# Minibinder variants against the TrpR-like protein YerC/YecD

The target is the TrpR-like protein YerC/YecD from Oscillospiraceae.

Target sequence: MQSVNSESLDRLYRVILQLKSIEECYDFFEDLCTIKELRDLSQRLDVAFLLDRGLSYQAVAGETGVSSATICRVKKCLDYGSGGYRRAIDRAGAPDEKGG

Starting binder: SLERIRRLLEELGRLVERFAGRSSEPIDWAKMVYAAYLFDFENGKIQGKDEVIEVLEDAIETLRAQ

Predicted structure:
Amino acid sequence: MQSVNSESLDRLYRVILQLKSIEECYDFFEDLCTIKELRDLSQRLDVAFLLDRGLSYQAVAGETGVSSATICRVKKCLDYGSGGYRRAIDRAGAPDEKGG
Amino acid sequence: SLERIRRLLEELGRLVERFAGRSSEPIDWAKMVYAAYLFDFENGKIQGKDEVIEVLEDAIETLRAQ
Repeated sequence: MQSVNSESLDRLYRVILQLKSIEECYDFFEDLCTIKELRDLSQRLDVAFLLDRGLSYQAVAGETGVSSATICRVKKCLDYGSGGYRRAIDRAGAPDEKGG
Repeated sequence: SLERIRRLLEELGRLVERFAGRSSEPIDWAKMVYAAYLFDFENGKIQGKDEVIEVLEDAIETLRAQ
């Protein structure tokens, strides 16, 4: 079982909520994360967007190279999780706005 | 190990069979997990065995909660 200290998690979220521009996000997450960690986070979000568009598990794996376990977990969260992916996707729009 | 994954797939398969006539988002997710990993297991494509075990255990627990 994975458990994160809730006081530390609240602090992280409060700091994130204070970010006021995409530039501030780049600065903060580049300091906080390794390149690998950022890639992993962005890939999970990309998977969520692709699944929301109706792509099959196989199509998502082919496009992203993300592990099958990760795709399954993202699918679960998107379909009947906490609603976090759903809210983010609705607010941010589809990834294909980037010309994909 | 692959032996544990095989045992989890057998258990998950039995649960999927018990839910064969039912559909809901949790049930359908667990059925998809079973189908995907059964395919990968049969084709020797299992990678990240610890993560696979966790996902299979989650699918089993999901069906047992239904």

All structures and binding outcomes here are computed predictions, untested by experiment.

## D58Q

Is D58Q an upgrade over the starting binder?

Result: No, it's a predicted downgrade. The change removes a negative charge from binder helix 3. Neither version docks convincingly, so contacts cannot explain the difference.

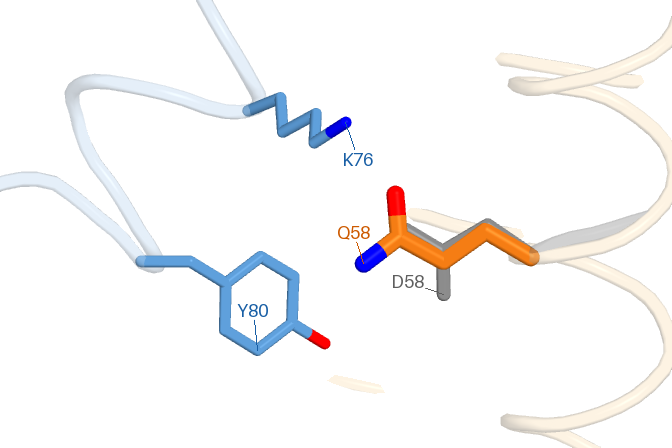
D58Q near target Lys76 and Tyr80, with the old binder overlaid on the new pose, the old side chain gray, the new one orange and target residues blue. Here and below, any dashes link polar atoms that lie close in one sampled model; the text follows the consensus of the predictions, so the two can differ.

## E25P

Briefly: E25P and binding?

Result: It is predicted to improve it. The binder gains a credible pose, with Pro25 in helix 2 resting against target Tyr80. Proline's ring suits an aromatic face, and its rigidity may also steady the backbone. This variant becomes the parent sequence, the base for further changes.

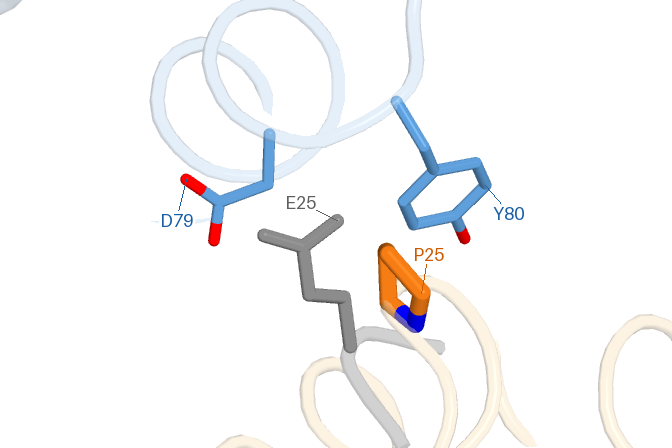
E25P with target Asp79 and Tyr80.

## E51N

If you tried E51N, what outcome for binding would you anticipate?

Result: A predicted decline. Glu51 in binder helix 3 hydrogen-bonds to target Ser67 and lies against Ala69. The shorter, neutral asparagine only grazes Ala69 and apparently cannot reach the serine.

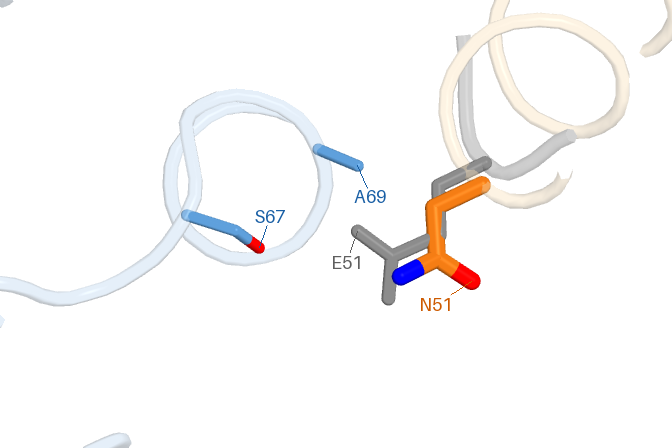
E51N with target Ser67 and Ala69.

## W29L

Predict the outcome of W29L on complex formation.

Result: Complex formation is predicted to be strongly disfavored. Trp29 in binder helix 2 hydrogen-bonds to the backbone of target Cys72 and nestles against Lys75, Lys76 and Tyr80. Leucine lacks both the broad ring and its NH donor, which may be why no reliable pose remains.

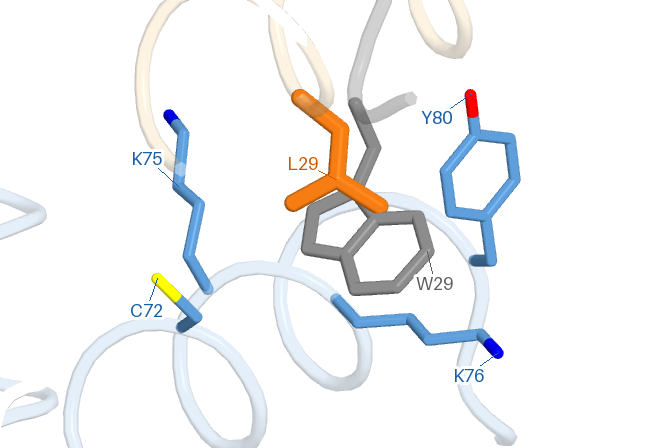
W29L with target Cys72, Lys75, Lys76 and Tyr80.

## D58Y

Is the D58Y variant expected to keep, gain or lose binding?

Result: It is likely to lose much of its predicted binding. Binder Asp58 now forms a salt bridge with target Lys76. Bulky, neutral tyrosine cannot replace that charge pairing, and the docking becomes uncertain.

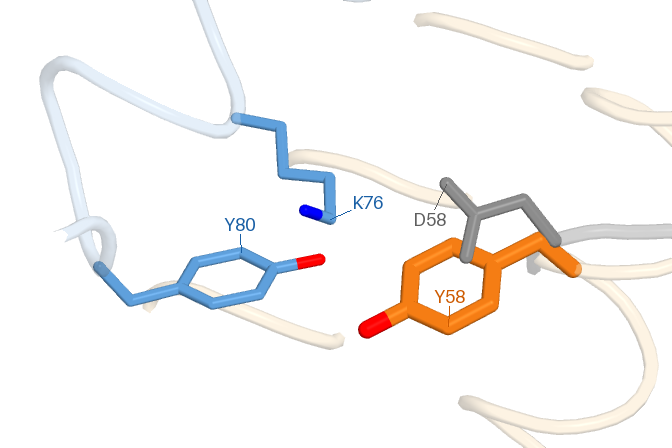
D58Y with target Lys76 and Tyr80.

## P25V + D58K

Is P25V + D58K an upgrade over the parent sequence?

Result: No, it's a large predicted downgrade, with no dependable pose. The binder gives up Pro25's contact with target Tyr80 and Asp58's salt bridge to Lys76. Repulsion between the two lysines is plausible, but either change could be responsible.

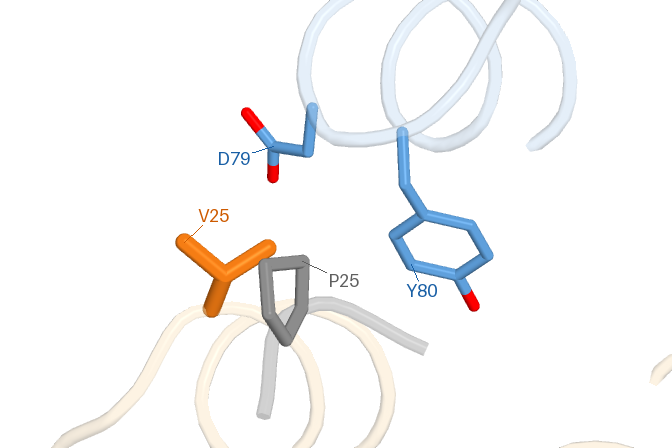
P25V with target Asp79 and Tyr80.

## M32F + D58E

Briefly: M32F + D58E and binding?

Result: The pair is predicted to improve it. Met32 in binder helix 2 touches target Tyr57 and Lys75, while Phe32 also reaches Leu51, Ile71 and Cys72, a largely nonpolar patch suited to its ring. Glu58 keeps the salt bridge to target Lys76 and adds packing against it.

Elsewhere, binder Phe39 and Asp40 gain contact with target Gln58 and Tyr57 respectively, while binder Glu51 loses its hydrogen bond to Ser67. Neither change can take sole credit, and both enter the parent sequence.

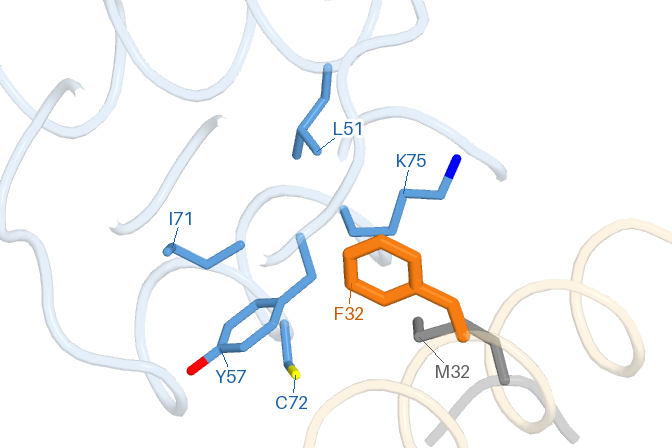
M32F with target Leu51, Tyr57, Ile71, Cys72 and Lys75.

## F32L

What outcome for binding would you anticipate from F32L?

Result: A steep predicted decline, leaving no credible pose. Leucine is nonpolar too, but probably too short to span the target patch from Tyr57 to Lys75, which both phenylalanine and methionine bridge.

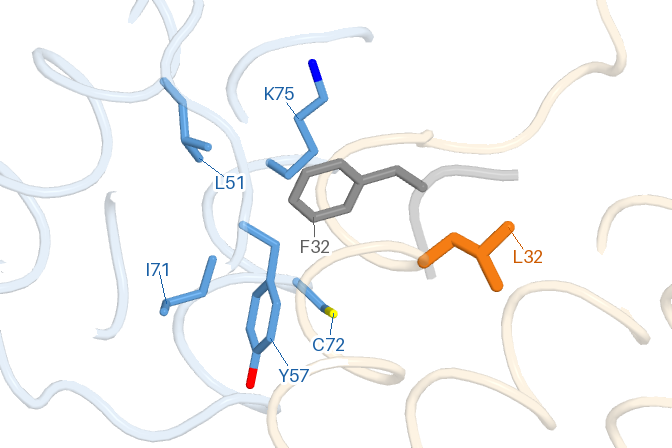
F32L overlaid on the parent's pose, with target Leu51, Tyr57, Ile71, Cys72 and Lys75.

## T62Y

Predict the outcome of T62Y on complex formation.

Result: Complex formation is predicted to be strongly disfavored. Thr62 in binder helix 3 only brushes target Tyr80, whereas Tyr62 lies against Tyr80 and Lys76 and hydrogen-bonds to the lysine. These gains do not explain the outcome. Binder Val55 loses contact with target Cys72, so the larger ring may shift the helix.

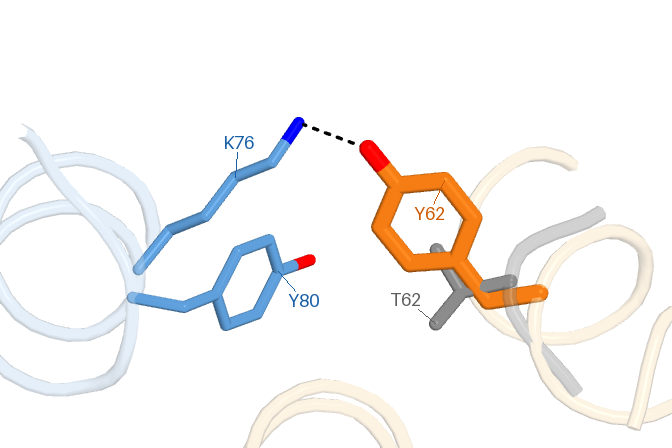
T62Y with target Lys76 and Tyr80.

## D40Q

Is the D40Q variant expected to keep, gain or lose binding?

Result: It is predicted to lose binding. Asp40 in binder helix 2 contacts and hydrogen-bonds to target Tyr57. Glutamine does both and adds a hydrogen bond to Ser68, so the contacts leave the decline unexplained. The lost negative charge may matter.

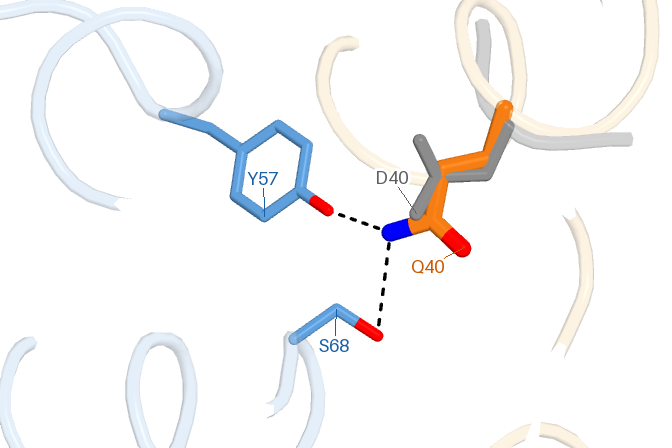
D40Q with target Tyr57 and Ser68.

## W29E

Is W29E an upgrade over the parent sequence?

Result: No, it's a large predicted downgrade, and the pose becomes unreliable. Glutamate might seem a match for target Lys75 and Lys76. Like leucine, however, it lacks tryptophan's flat surface and a side-chain donor for the Cys72 backbone, which appear to matter more than charge.

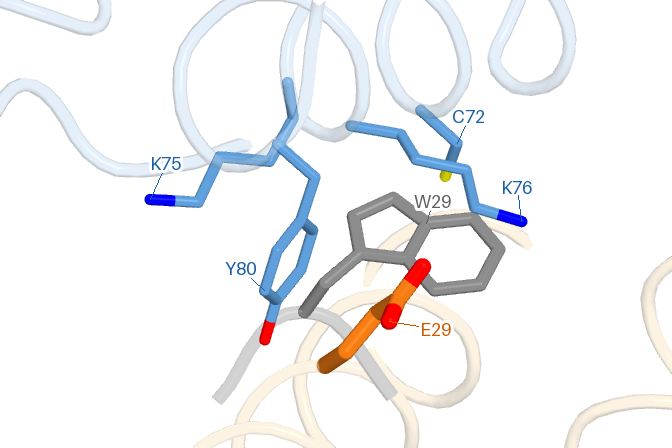
W29E with target Cys72, Lys75, Lys76 and Tyr80.

## P26F

Briefly: P26F and binding?

Result: It is predicted to impair it. Either residue at this helix 2 position meets target Tyr80, but other contacts shift. Binder Pro25 gains target Asp79, and binder Glu51 replaces Glu54 as the salt-bridge partner of target Arg73. Binder Tyr37 and Val55 lose target Cys72 and Ala69 respectively, suggesting that the bigger ring disturbs the fit.

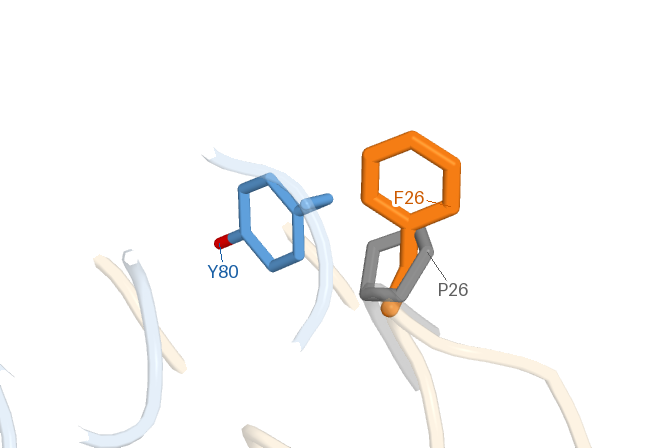
P26F with target Tyr80.

## P25L + E58D

If you tried P25L + E58D, what outcome for binding would you anticipate?

Result: A predicted decline. Binder Leu25 keeps proline's contact with target Tyr80 and adds Asp79. The shorter Asp58 retains the salt bridge to target Lys76 but not the packing, and binder Tyr37 loses target Cys72. The two changes' effects cannot be separated.

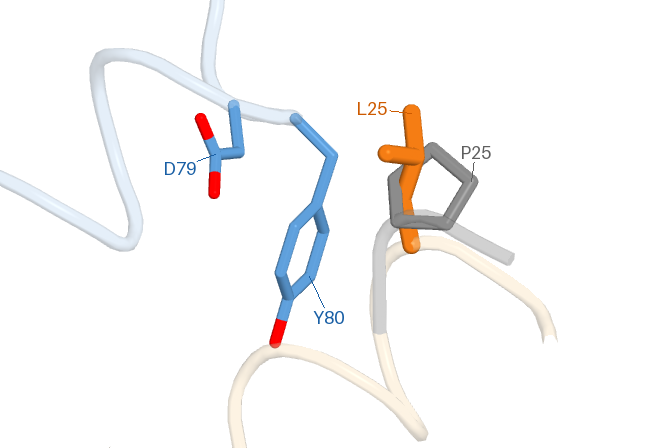
P25L with target Asp79 and Tyr80.

## A36N + V55A

Predict the outcome of A36N + V55A on complex formation.

Result: Complex formation is predicted to be strongly disfavored, with no convincing pose. Ala36 in binder helix 2 sits against target Tyr57, and Val55 in helix 3 against Ala69 and Cys72. Asparagine brings polar bulk to the first site and alanine removes nonpolar surface from the second. Either could be the cause.

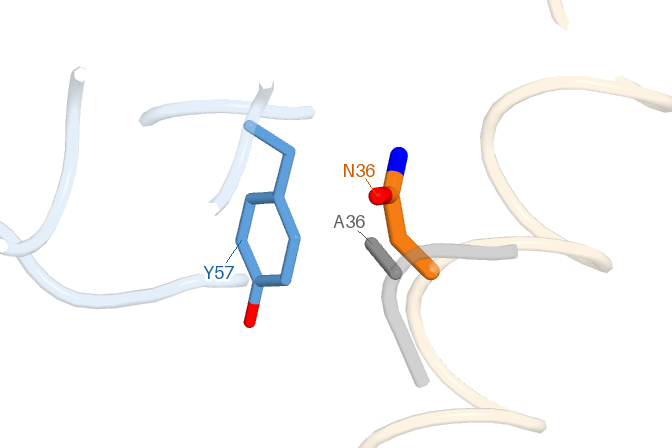
A36N with target Tyr57.

## F32E

Is the F32E variant expected to keep, gain or lose binding?

Result: It is likely to lose much of its predicted binding, and no trustworthy pose remains. Replacing the ring with a carboxylate would put charge against target Leu51, Ile71 and Cys72, a cost that nearby Lys75 probably cannot offset.

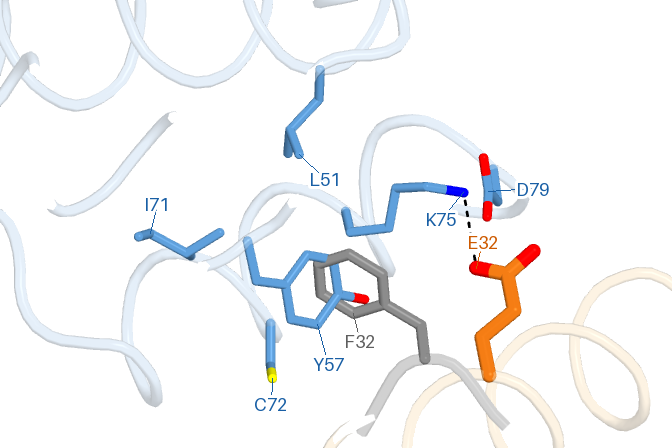
F32E with target Leu51, Tyr57, Ile71, Cys72, Lys75 and Asp79.

## Y37V

Is Y37V an upgrade over the parent sequence?

Result: Yes, it's a large predicted upgrade, and the change is kept. Tyr37 in binder helix 2 presses against target Ser68 and Cys72, hydrogen-bonding to Ser68 and the Ala69 backbone. Valine merely skims Ser68.

Binder Gln47 gains contact with target Ser67, while binder Glu51, Val55 and Glu58 lose packing against Ala69, Cys72 and Lys76 respectively. These contacts do not readily explain the gain, though the smaller side chain may relieve crowding.

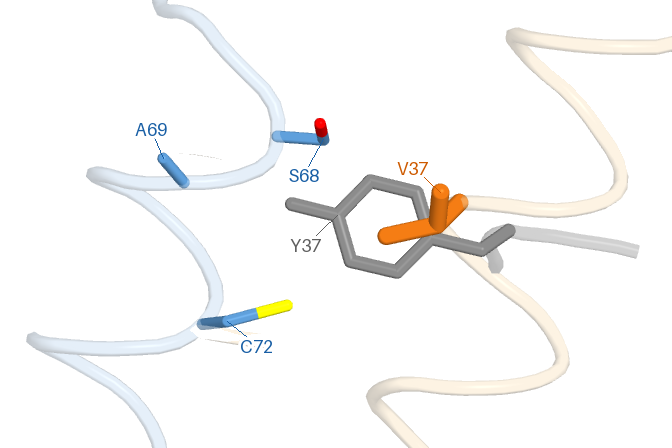
Y37V with target Ser68, Ala69 and Cys72.

## The final design

The best design carries E25P + M32F + Y37V + D58E. It has a well-defined modeled interface and is predicted to bind far better than the starting binder.

Final binder: SLERIRRLLEELGRLVERFAGRSSPPIDWAKFVYAAVLFDFENGKIQGKDEVIEVLEEAIETLRAQ

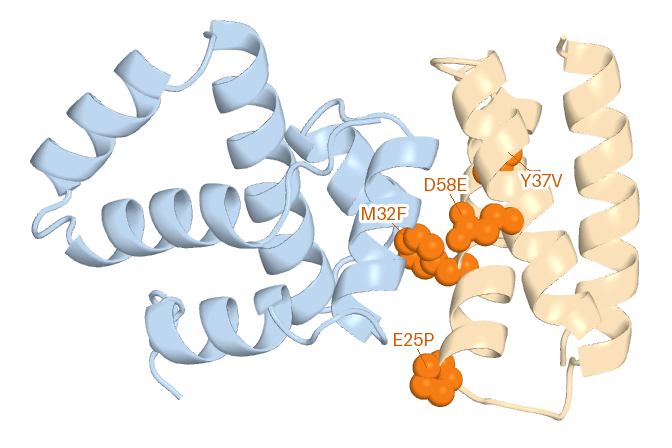
The final complex, with the target pale blue, the binder pale orange and side chains that differ from the start as orange spheres.

## What this target wants

The predictions favor two aromatic anchors on binder helix 2. Trp29 lies against target Lys75, Lys76 and Tyr80 and hydrogen-bonds to the Cys72 backbone, while Phe32 covers Tyr57, Ile71, Cys72 and Lys75. Leucine and glutamate fare far worse at both positions.

Around these anchors, the models favor compact nonpolar binder residues: Pro25 and Pro26 against target Tyr80, Val33 against Cys72, Ala36 against Tyr57 and Val55 against Ala69. Val33 is never varied, and Ala36 and Val55 only together. Binder Phe39 and Gln47, also never varied, meet target Gln58 and Ser67 respectively.

Acidic side chains are favored at binder position 58, to pair with target Lys76, and at position 40, to hydrogen-bond with Tyr57. The predictions argue against neutralizing either one, and against bulky aromatics at binder positions 26, 37 and 62, even where they add contacts.